# An antibody Fv against a bacterial toxin-antitoxin repressor

The target was the bacterial cytotoxic translational repressor of a toxin-antitoxin stability system.

Target sequence: MKWIIETTKKAGKQLNKLPESARLAYFTLAKEMELYGPYRTNWQHYGKLKNSDDCYHCHIVSGKPTYVVCWEIQDKKLKILEVYYVGTHENVPY

Starting Fv, numbered sequentially along each chain: VH: EVQLLESGGGLVQPGGSLRLSCAASGFTSSLATMSWVRQAPGKGLEWVSAIYIKFGFTYYADSVKGRFTISRDNSKNTLYLQMNSLRAEDTAVYYCAKDDRHIDYWGQGTLVTVSS VL: DIQMTQSPSSLSASVGDRVTITCRASQSIGRLLNWYQQKPGKAPKLLIYAADKLQSGVPSRFSGSGSGTDFTLTISSLQPEDFATYYCQQDYDSPLYTFGQGTKVEIK

The predicted pose of the binder on its target:
């Protein structure tokens, strides 16, 4: 059973503001999570966020600026995760 | 089960316009897309355009950018491809395709012929 | 822009033969590669997704392998209904798909 990839309303609006290259990279990451789950060790700077048991991040585009995605595992049994941030490294919510 | 049904193909002169339609429904993934893929007579498959159903982002092959517009109506049951400034090299069978969690549905195709 | 190159462009085979088709991407695409079958006058049909995952309803004689830039579709024992054209397609730049040029499998 594949993972369900949800996005918050805020993250959805952030997707609209991304340059095309970052938006394409986001959708590559999201498709990998749908197929293979939330543990994306193959992505740059992938890691679990220290203030949470189930929040994760990675870099999707390195450069000026660097773009970051943050997601939370909502339910491991139902395989649901939620992307709550897609934006620049300077504005990360952690 | 979802059926995809294209319409709107036909014969048109160079520089003319056509609008293709594709009826579709039943999306489950937030990553679901609808696409147009074409195949010139005796040739391979060429991706033309796509739209993310949830987010509305649209994408185009370089060969059609600026001339073709992909869209979806307010009911979200019909995908369109508006084709302007048609050229002979646009002659092909046009398929609409749906990708929802890699459950892949294709229509039967509609022929567009661009000829003087 | 990711280019997909298939080899061979055509091949002849007999029923029962093992058939191998290769696909090379111009850059690494991980395992985000699909294989399609198309018969004359019909729309393409998805066989394999994510390099090695069999689509529902596709016979087990079809298999896929590879990652990075080099991918293989294998038909372990060719059947009469398998004479068709096969396309690889990268899914890495979703939804900017790129298809290989196709491989026609013909009866010997």
């Amino acid at each position: 059973m594949k993972w369900i990839i949800e996005t918050t309303k805020k993250a959805g609006k952030q997707l609209n503001k991304l340059p095309e290259s970052a938006r394409l990279a986001y959708f590559t990451l999201a498709k990998e999570m749908e197929l293979y789950g939330p543990y994306r060790t193959n992505w740059q700077h992938y890691g679990k966020l220290k203030n949470s048991d189930d929040c994760y991040h990675c870099h999707i585009v390195s450069g000026k600026p660097t773009y970051v995605v943050c997601w939370e595992i909502q339910d491991k049994k139902l395989k649901i995760l939620e992307v709550y941030y897609v934006g620049t490294h300077e504005n990360v919510p952690y | 089960e979802v059926q995809l049904l294209e319409s709107g193909g036909g014969l048109v002169q160079p520089g003319g316009s056509l609008r293709l339609s594709c009826a579709a429904s039943g999306f489950t993934s937030s990553l679901a897309t609808m696409s147009w893929v074409r195949q010139a007579p005796g040739k391979g498959l060429e991706w033309v355009s796509a739209i993310y159903i949830k987010f509305g982002f649209t994408y185009y092959a370089d060969s059609v950018k600026g001339r073709f517009t992909i869209s979806r109506d307010n009911s979200k049951n019909t995908l369109y491809l508006q084709m302007n400034s048609l050229r002979a090299e646009d002659t092909a069978v046009y398929y609409c395709a749906k990708d929802d969690r890699h459950i892949d549905y294709w229509g039967q195709g509609t022929l567009v012929t661009v000829s003087s | 822009d990711i280019q997909m190159t298939q080899s061979p462009s055509s091949l002849s085979a007999s029923v029962g033969d093992r058939v191998t088709i290769t696909c090379r991407a111009s850059q690494s695409i991980g395992r985000l590669l699909n294989w399609y079958q198309q018969k004359p006058g019909k729309a393409p049909k998805l066989l394999i997704y994510a390099a090695d995952k069999l689509q529902s309803g596709v016979p087990s004689r079809f298999s896929g392998s590879g990652s990075g830039t080099d991918f293989t579709l294998t038909i372990s024992s060719l059947q009469p209904e398998d004479f068709a054209t096969y396309y690889c397609q990268q899914d890495y730049d979703s939804p900017l798909y790129t298809f290989g040029q196709g491989t026609k499998v013909e009866i010997k």

Every verdict on binding came from a predicted interface, so structures and outcomes alike were computed, not measured.

## The CDR1 loops

The first mutant carried VL R31T, replacing an arginine that lay against target Y36. The substitution was predicted to be helpful, and the mutant became the running best. Threonine formed a hydrogen bond with the same tyrosine, suggesting that a short polar side chain suited this spot better than a long, flexible cation.

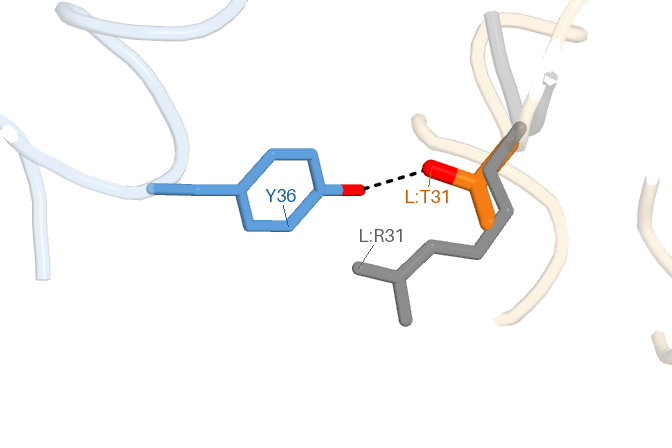
VL R31T is shown beside target Y36, with the old side chain gray, the new one orange and the target blue. Only one of the repeated predictions is pictured each time, with dashes for its possible hydrogen bonds; a bond that most other predictions lack is treated as absent in the text.

VH T33I altered a residue with no stable hold on the target. It was predicted to be harmful and was dropped. Isoleucine found no lasting partner either, although VH R101 gained a backbone hydrogen bond to target K31. The contacts did not explain the loss.

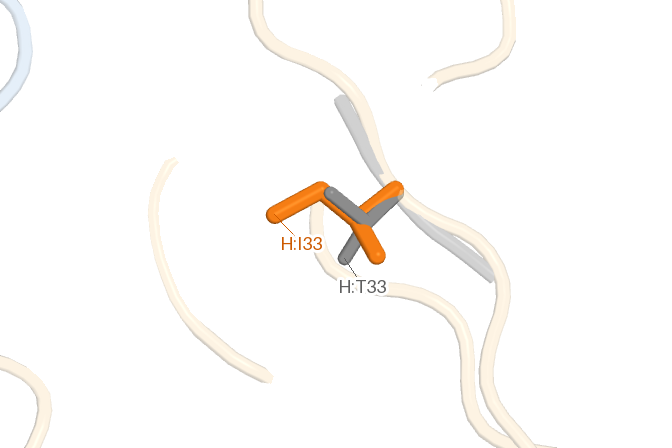
VH T33I is shown with no target residue near enough to draw.

## VH at the surface around target F27 and E34

In CDR-H2, VH F55I removed a ring that rested on target L15 and F27. This was predicted to be very harmful, and the Fv could no longer be placed reliably on the target. Isoleucine is also hydrophobic, so the position probably needed the reach and flat face of an aromatic ring.

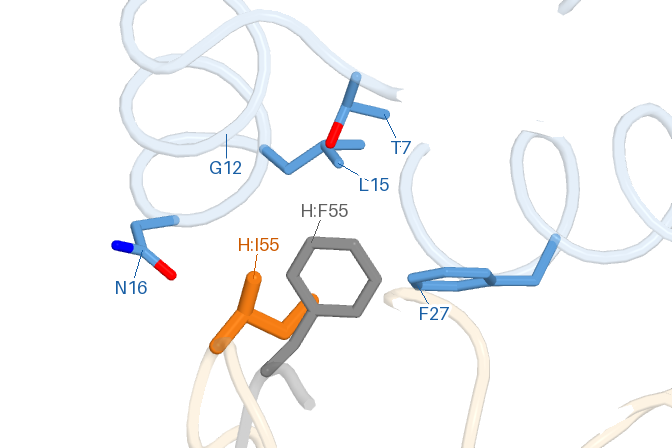
VH F55I is shown among target T7, G12, L15, N16 and F27.

VH L31I/F55V changed that same ring along with a leucine touching target F27, A30 and E34. The pair was predicted to do great harm. No dependable model of the complex emerged. Loss of the ring was again a plausible cause, but its effect could not be separated from that of reshaping the leucine.

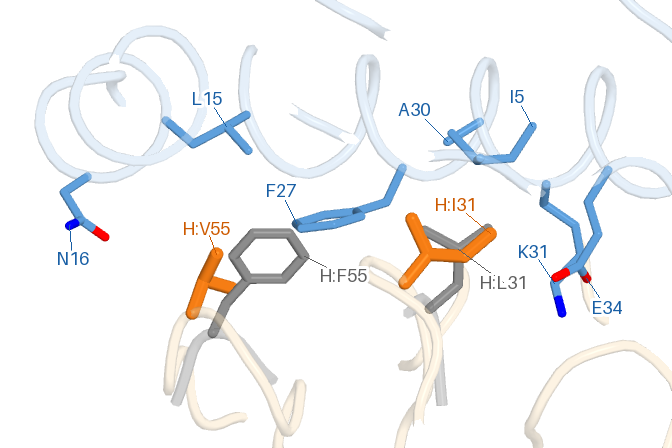
VH L31I/F55V appears with target I5, L15, N16, F27, A30, K31 and E34.

VH R101E reversed the charge of a CDR-H3 arginine that leaned on target K2 and formed a salt bridge with target E34. The reversal was predicted to be severely harmful, leaving the binding geometry unresolved. A carboxylate here would likely have been repelled by the glutamate that had attracted the arginine.

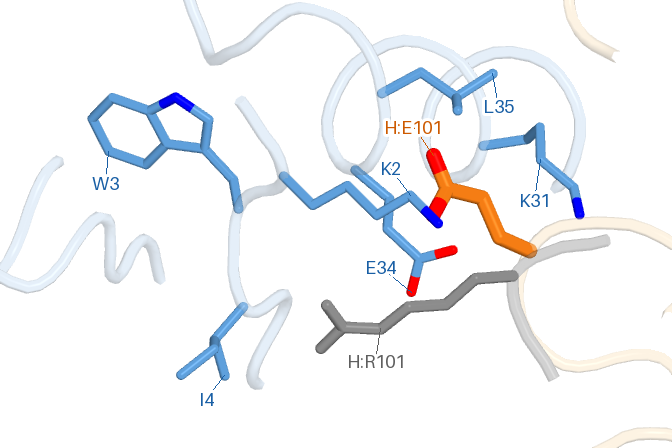
VH R101E is overlaid on the earlier design's pose, near target K2, W3, I4, K31, E34 and L35.

The next mutant combined VH S29R/F57E with VL Y49W. The serine had hydrogen-bonded to target E34, the phenylalanine had covered target L15, N16, R23 and F27, and the framework tyrosine had met target K2. Together the substitutions were predicted to be very harmful, and no trustworthy pose remained. Putting a charge against the target's leucine and phenylalanine may have been costly, though no substitution was tested alone.

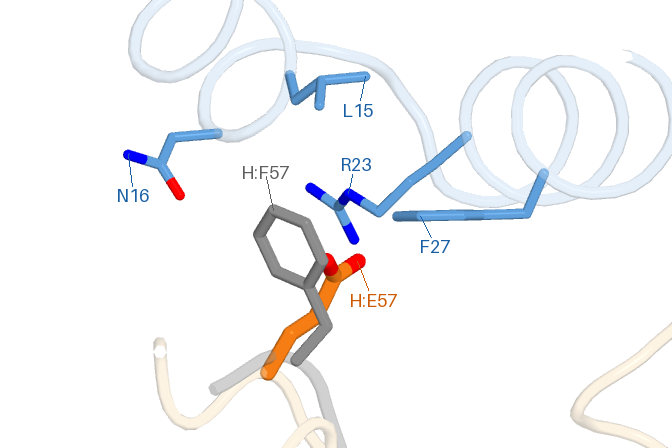
VH F57E is overlaid on the earlier design's pose, facing target L15, N16, R23 and F27.

## Aromatic side chains along the target's helices

VH Y59F took only a hydroxyl from a tyrosine lying against target E20 and L24. The predicted harm was large. Phenylalanine kept both contacts, so they offered no explanation for the apparent value of the hydroxyl.

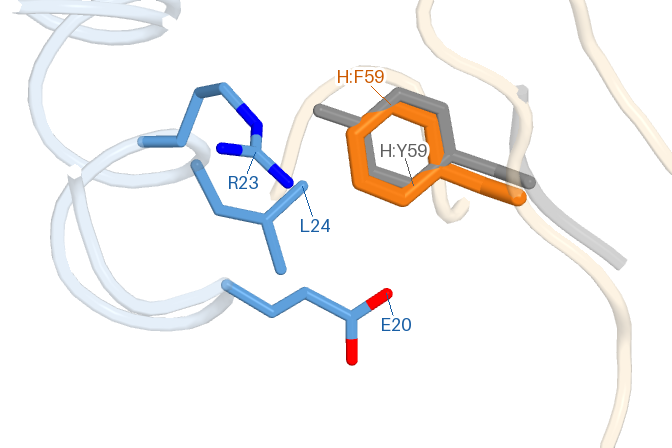
VH Y59F is shown with target E20, R23 and L24.

VH L31V shortened the leucine on target F27, A30 and E34, while VL Y92F changed a tyrosine that touched target T28 and made a backbone hydrogen bond to it. This mutant was predicted to be highly harmful. VL F92 preserved both interactions, whereas VH V31 reached only target F27. The lost packing made valine the likelier culprit, without proving it.

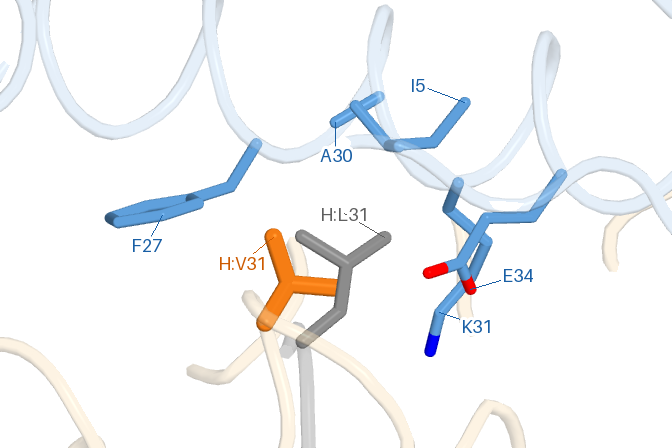
VH L31V appears with target I5, F27, A30, K31 and E34.

VH F55Y/F57W and VL Y92R replaced the two rings sharing target L15 and F27, plus the tyrosine on target T28. The prediction was of substantial harm. Both new rings retained the old contacts, and tryptophan added a hydrogen bond to target N16. Arginine kept the backbone bond to target T28 but stopped packing there. That loss, or the bulk of tryptophan, may have outweighed the extra bond.

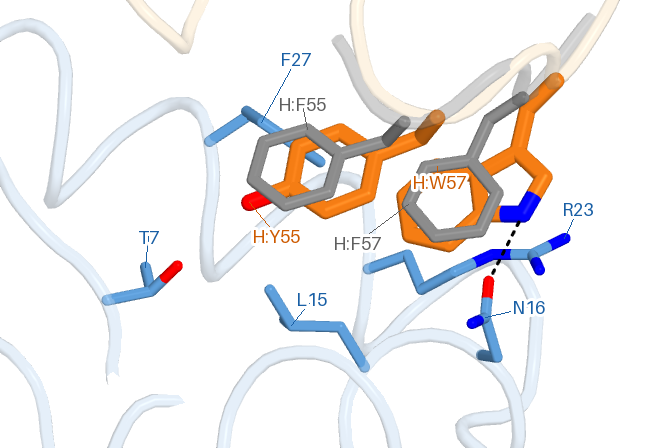
VH F55Y/F57W is shown against target T7, L15, N16, R23 and F27.

VH F57K came with VL T31S/Y92A, altering the ring over target L15, N16, R23 and F27 and the partners of target Y36 and T28. The combination was predicted to be very harmful, and the complex could not be modelled with confidence. Removing two aromatic side chains probably sacrificed too much packing surface. The running best still carried only VL R31T.

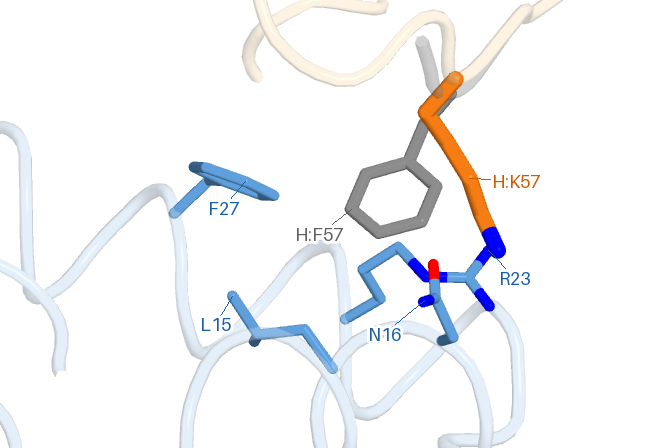
VH F57K is overlaid on the earlier design's pose, beside target L15, N16, R23 and F27.

## CDR-H2 and CDR-H3 near the target's N-terminus

VH F55Y/D104F added a hydroxyl to the ring on target L15 and F27 and replaced an aspartate that had no persistent target contact. Predicted to be helpful, the pair joined the running best. VH Y55 kept its packing and hydrogen-bonded to target T7, while VH F104 remained unengaged. Elsewhere, VH L31 gained contact with target I5 and K31, VH H102 bonded to the backbone of target K31, and VL L32 lost touch with that lysine. Tyrosine plausibly supplied a polar anchor without giving up the ring, but an indirect effect of VH F104 on CDR-H3 could also have contributed.

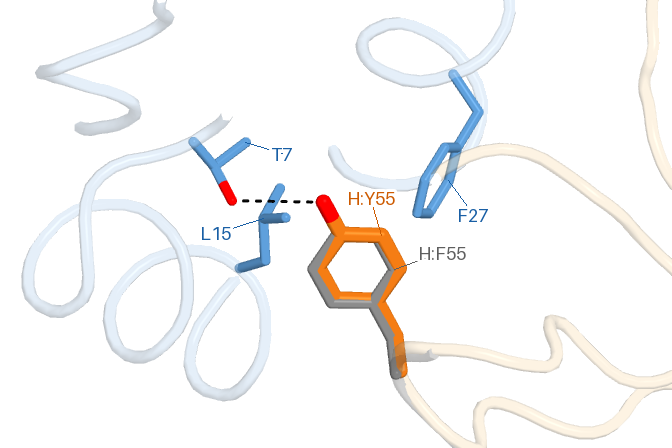
VH F55Y is shown with target T7, L15 and F27.

VH R101S shortened the arginine, which by then lay against target K2 and E34 and made a backbone hydrogen bond to the former. The substitution was predicted to be helpful and was carried forward. Serine retained only the backbone bond, and VH L31 lost its contact with target I5. Positive charge was therefore dispensable in this setting, hinting that the earlier glutamate had suffered from its negative charge. A small neutral residue may have kept the bond with less side chain to immobilize.

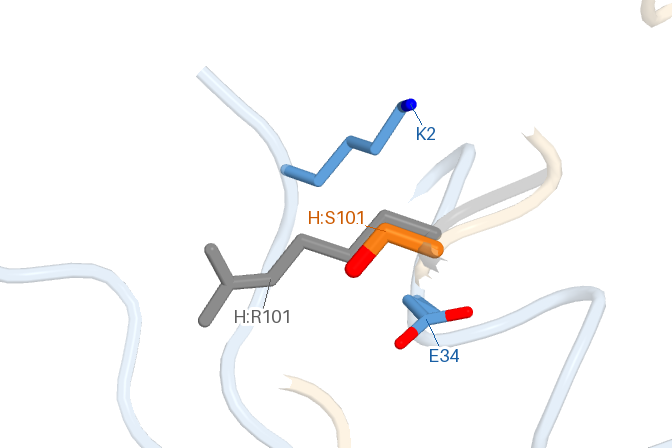
VH R101S appears beside target K2 and E34.

## CDR-L3 and the surroundings of target K31

VH T58I and VL D52N/D93L changed two residues without steady target contacts and a third, VL D93, that only grazed target L24 and T28. The set was predicted to be helpful, giving a new running best. VL L93 settled against target L24, while the other two still made no lasting contact. Pairing leucine with leucine in place of a carboxylate was a likely benefit, though it was not isolated.

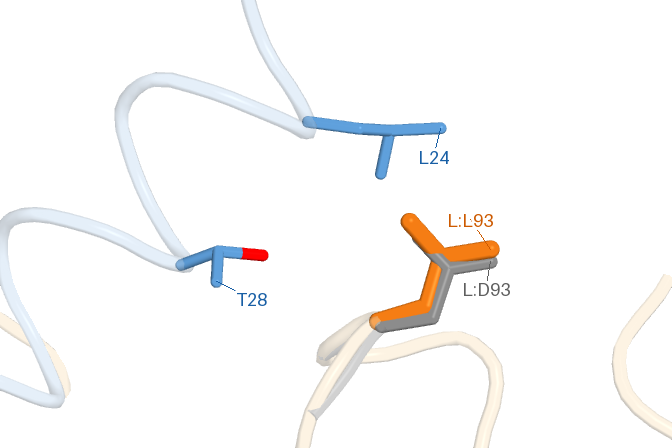
VL D93L is shown with target L24 and T28.

VL S94Y/P95I replaced a serine touching target K31 and a proline that just brushed target L24. These substitutions were predicted to be strongly harmful. Tyrosine reached target F27 as well as K31, and isoleucine remained at the fringe of target L24, so lost contacts did not account for the result. Added bulk or removal of the rigid proline may have strained the loop.

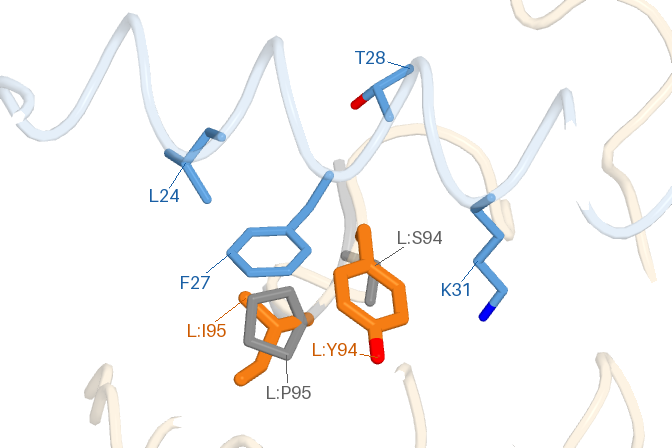
VL S94Y/P95I appears with target L24, F27, T28 and K31.

VH D99L/S101D with VL P95A changed an aspartate salt-bridged to target K31, the serine bonded to target K2, and the same proline. Severe harm was predicted, with no reliable placement of the Fv. Loss of the salt bridge, a new acid near target E34 and a looser CDR-L3 were all possible causes.

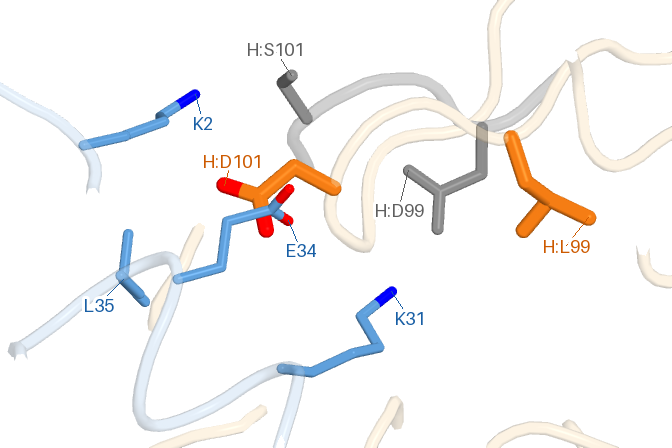
VH D99L/S101D is overlaid on the earlier design's pose, near target K2, K31, E34 and L35.

## The whole interface

The best design overall carried VH F55Y/T58I/R101S/D104F and VL R31T/D52N/D93L. It was predicted to bind far better than the starting Fv, through a confidently modelled interface.

Final sequence: VH: EVQLLESGGGLVQPGGSLRLSCAASGFTSSLATMSWVRQAPGKGLEWVSAIYIKYGFIYYADSVKGRFTISRDNSKNTLYLQMNSLRAEDTAVYYCAKDDSHIFYWGQGTLVTVSS VL: DIQMTQSPSSLSASVGDRVTITCRASQSIGTLLNWYQQKPGKAPKLLIYAANKLQSGVPSRFSGSGSGTDFTLTISSLQPEDFATYYCQQDYLSPLYTFGQGTKVEIK

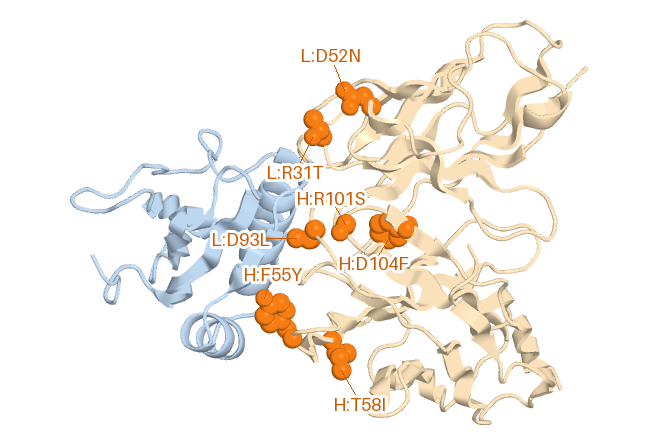
The final complex is shown with the target pale blue, the binder pale orange and side chains that differ from the start as orange spheres.

The predictions favored a binder that covered target L15 and F27 with aromatic rings, tyrosine at VH 55 and phenylalanine at VH 57, supported on target F27 by VH L31 and Y52. Target L24 was best met by VH Y59 and leucines at VL 93 and 96, and target T28 by VL Y92. Around this packing, VH D99 and VL D91 paired with target K31, while VH S29 and H102 hydrogen-bonded to target E34. Small neutral polar residues were preferred at VL 31, facing target Y36, and at VH 101, facing target K2.

Single substitutions argued against isoleucine at VH 33 or 55, phenylalanine at VH 59 and an acid at VH 101. Less certainly, because they came only in combinations, the predictions disfavored charge at VH 57, β-branched residues at VH 31, and replacing VH D99 or VL Y92, S94 or P95.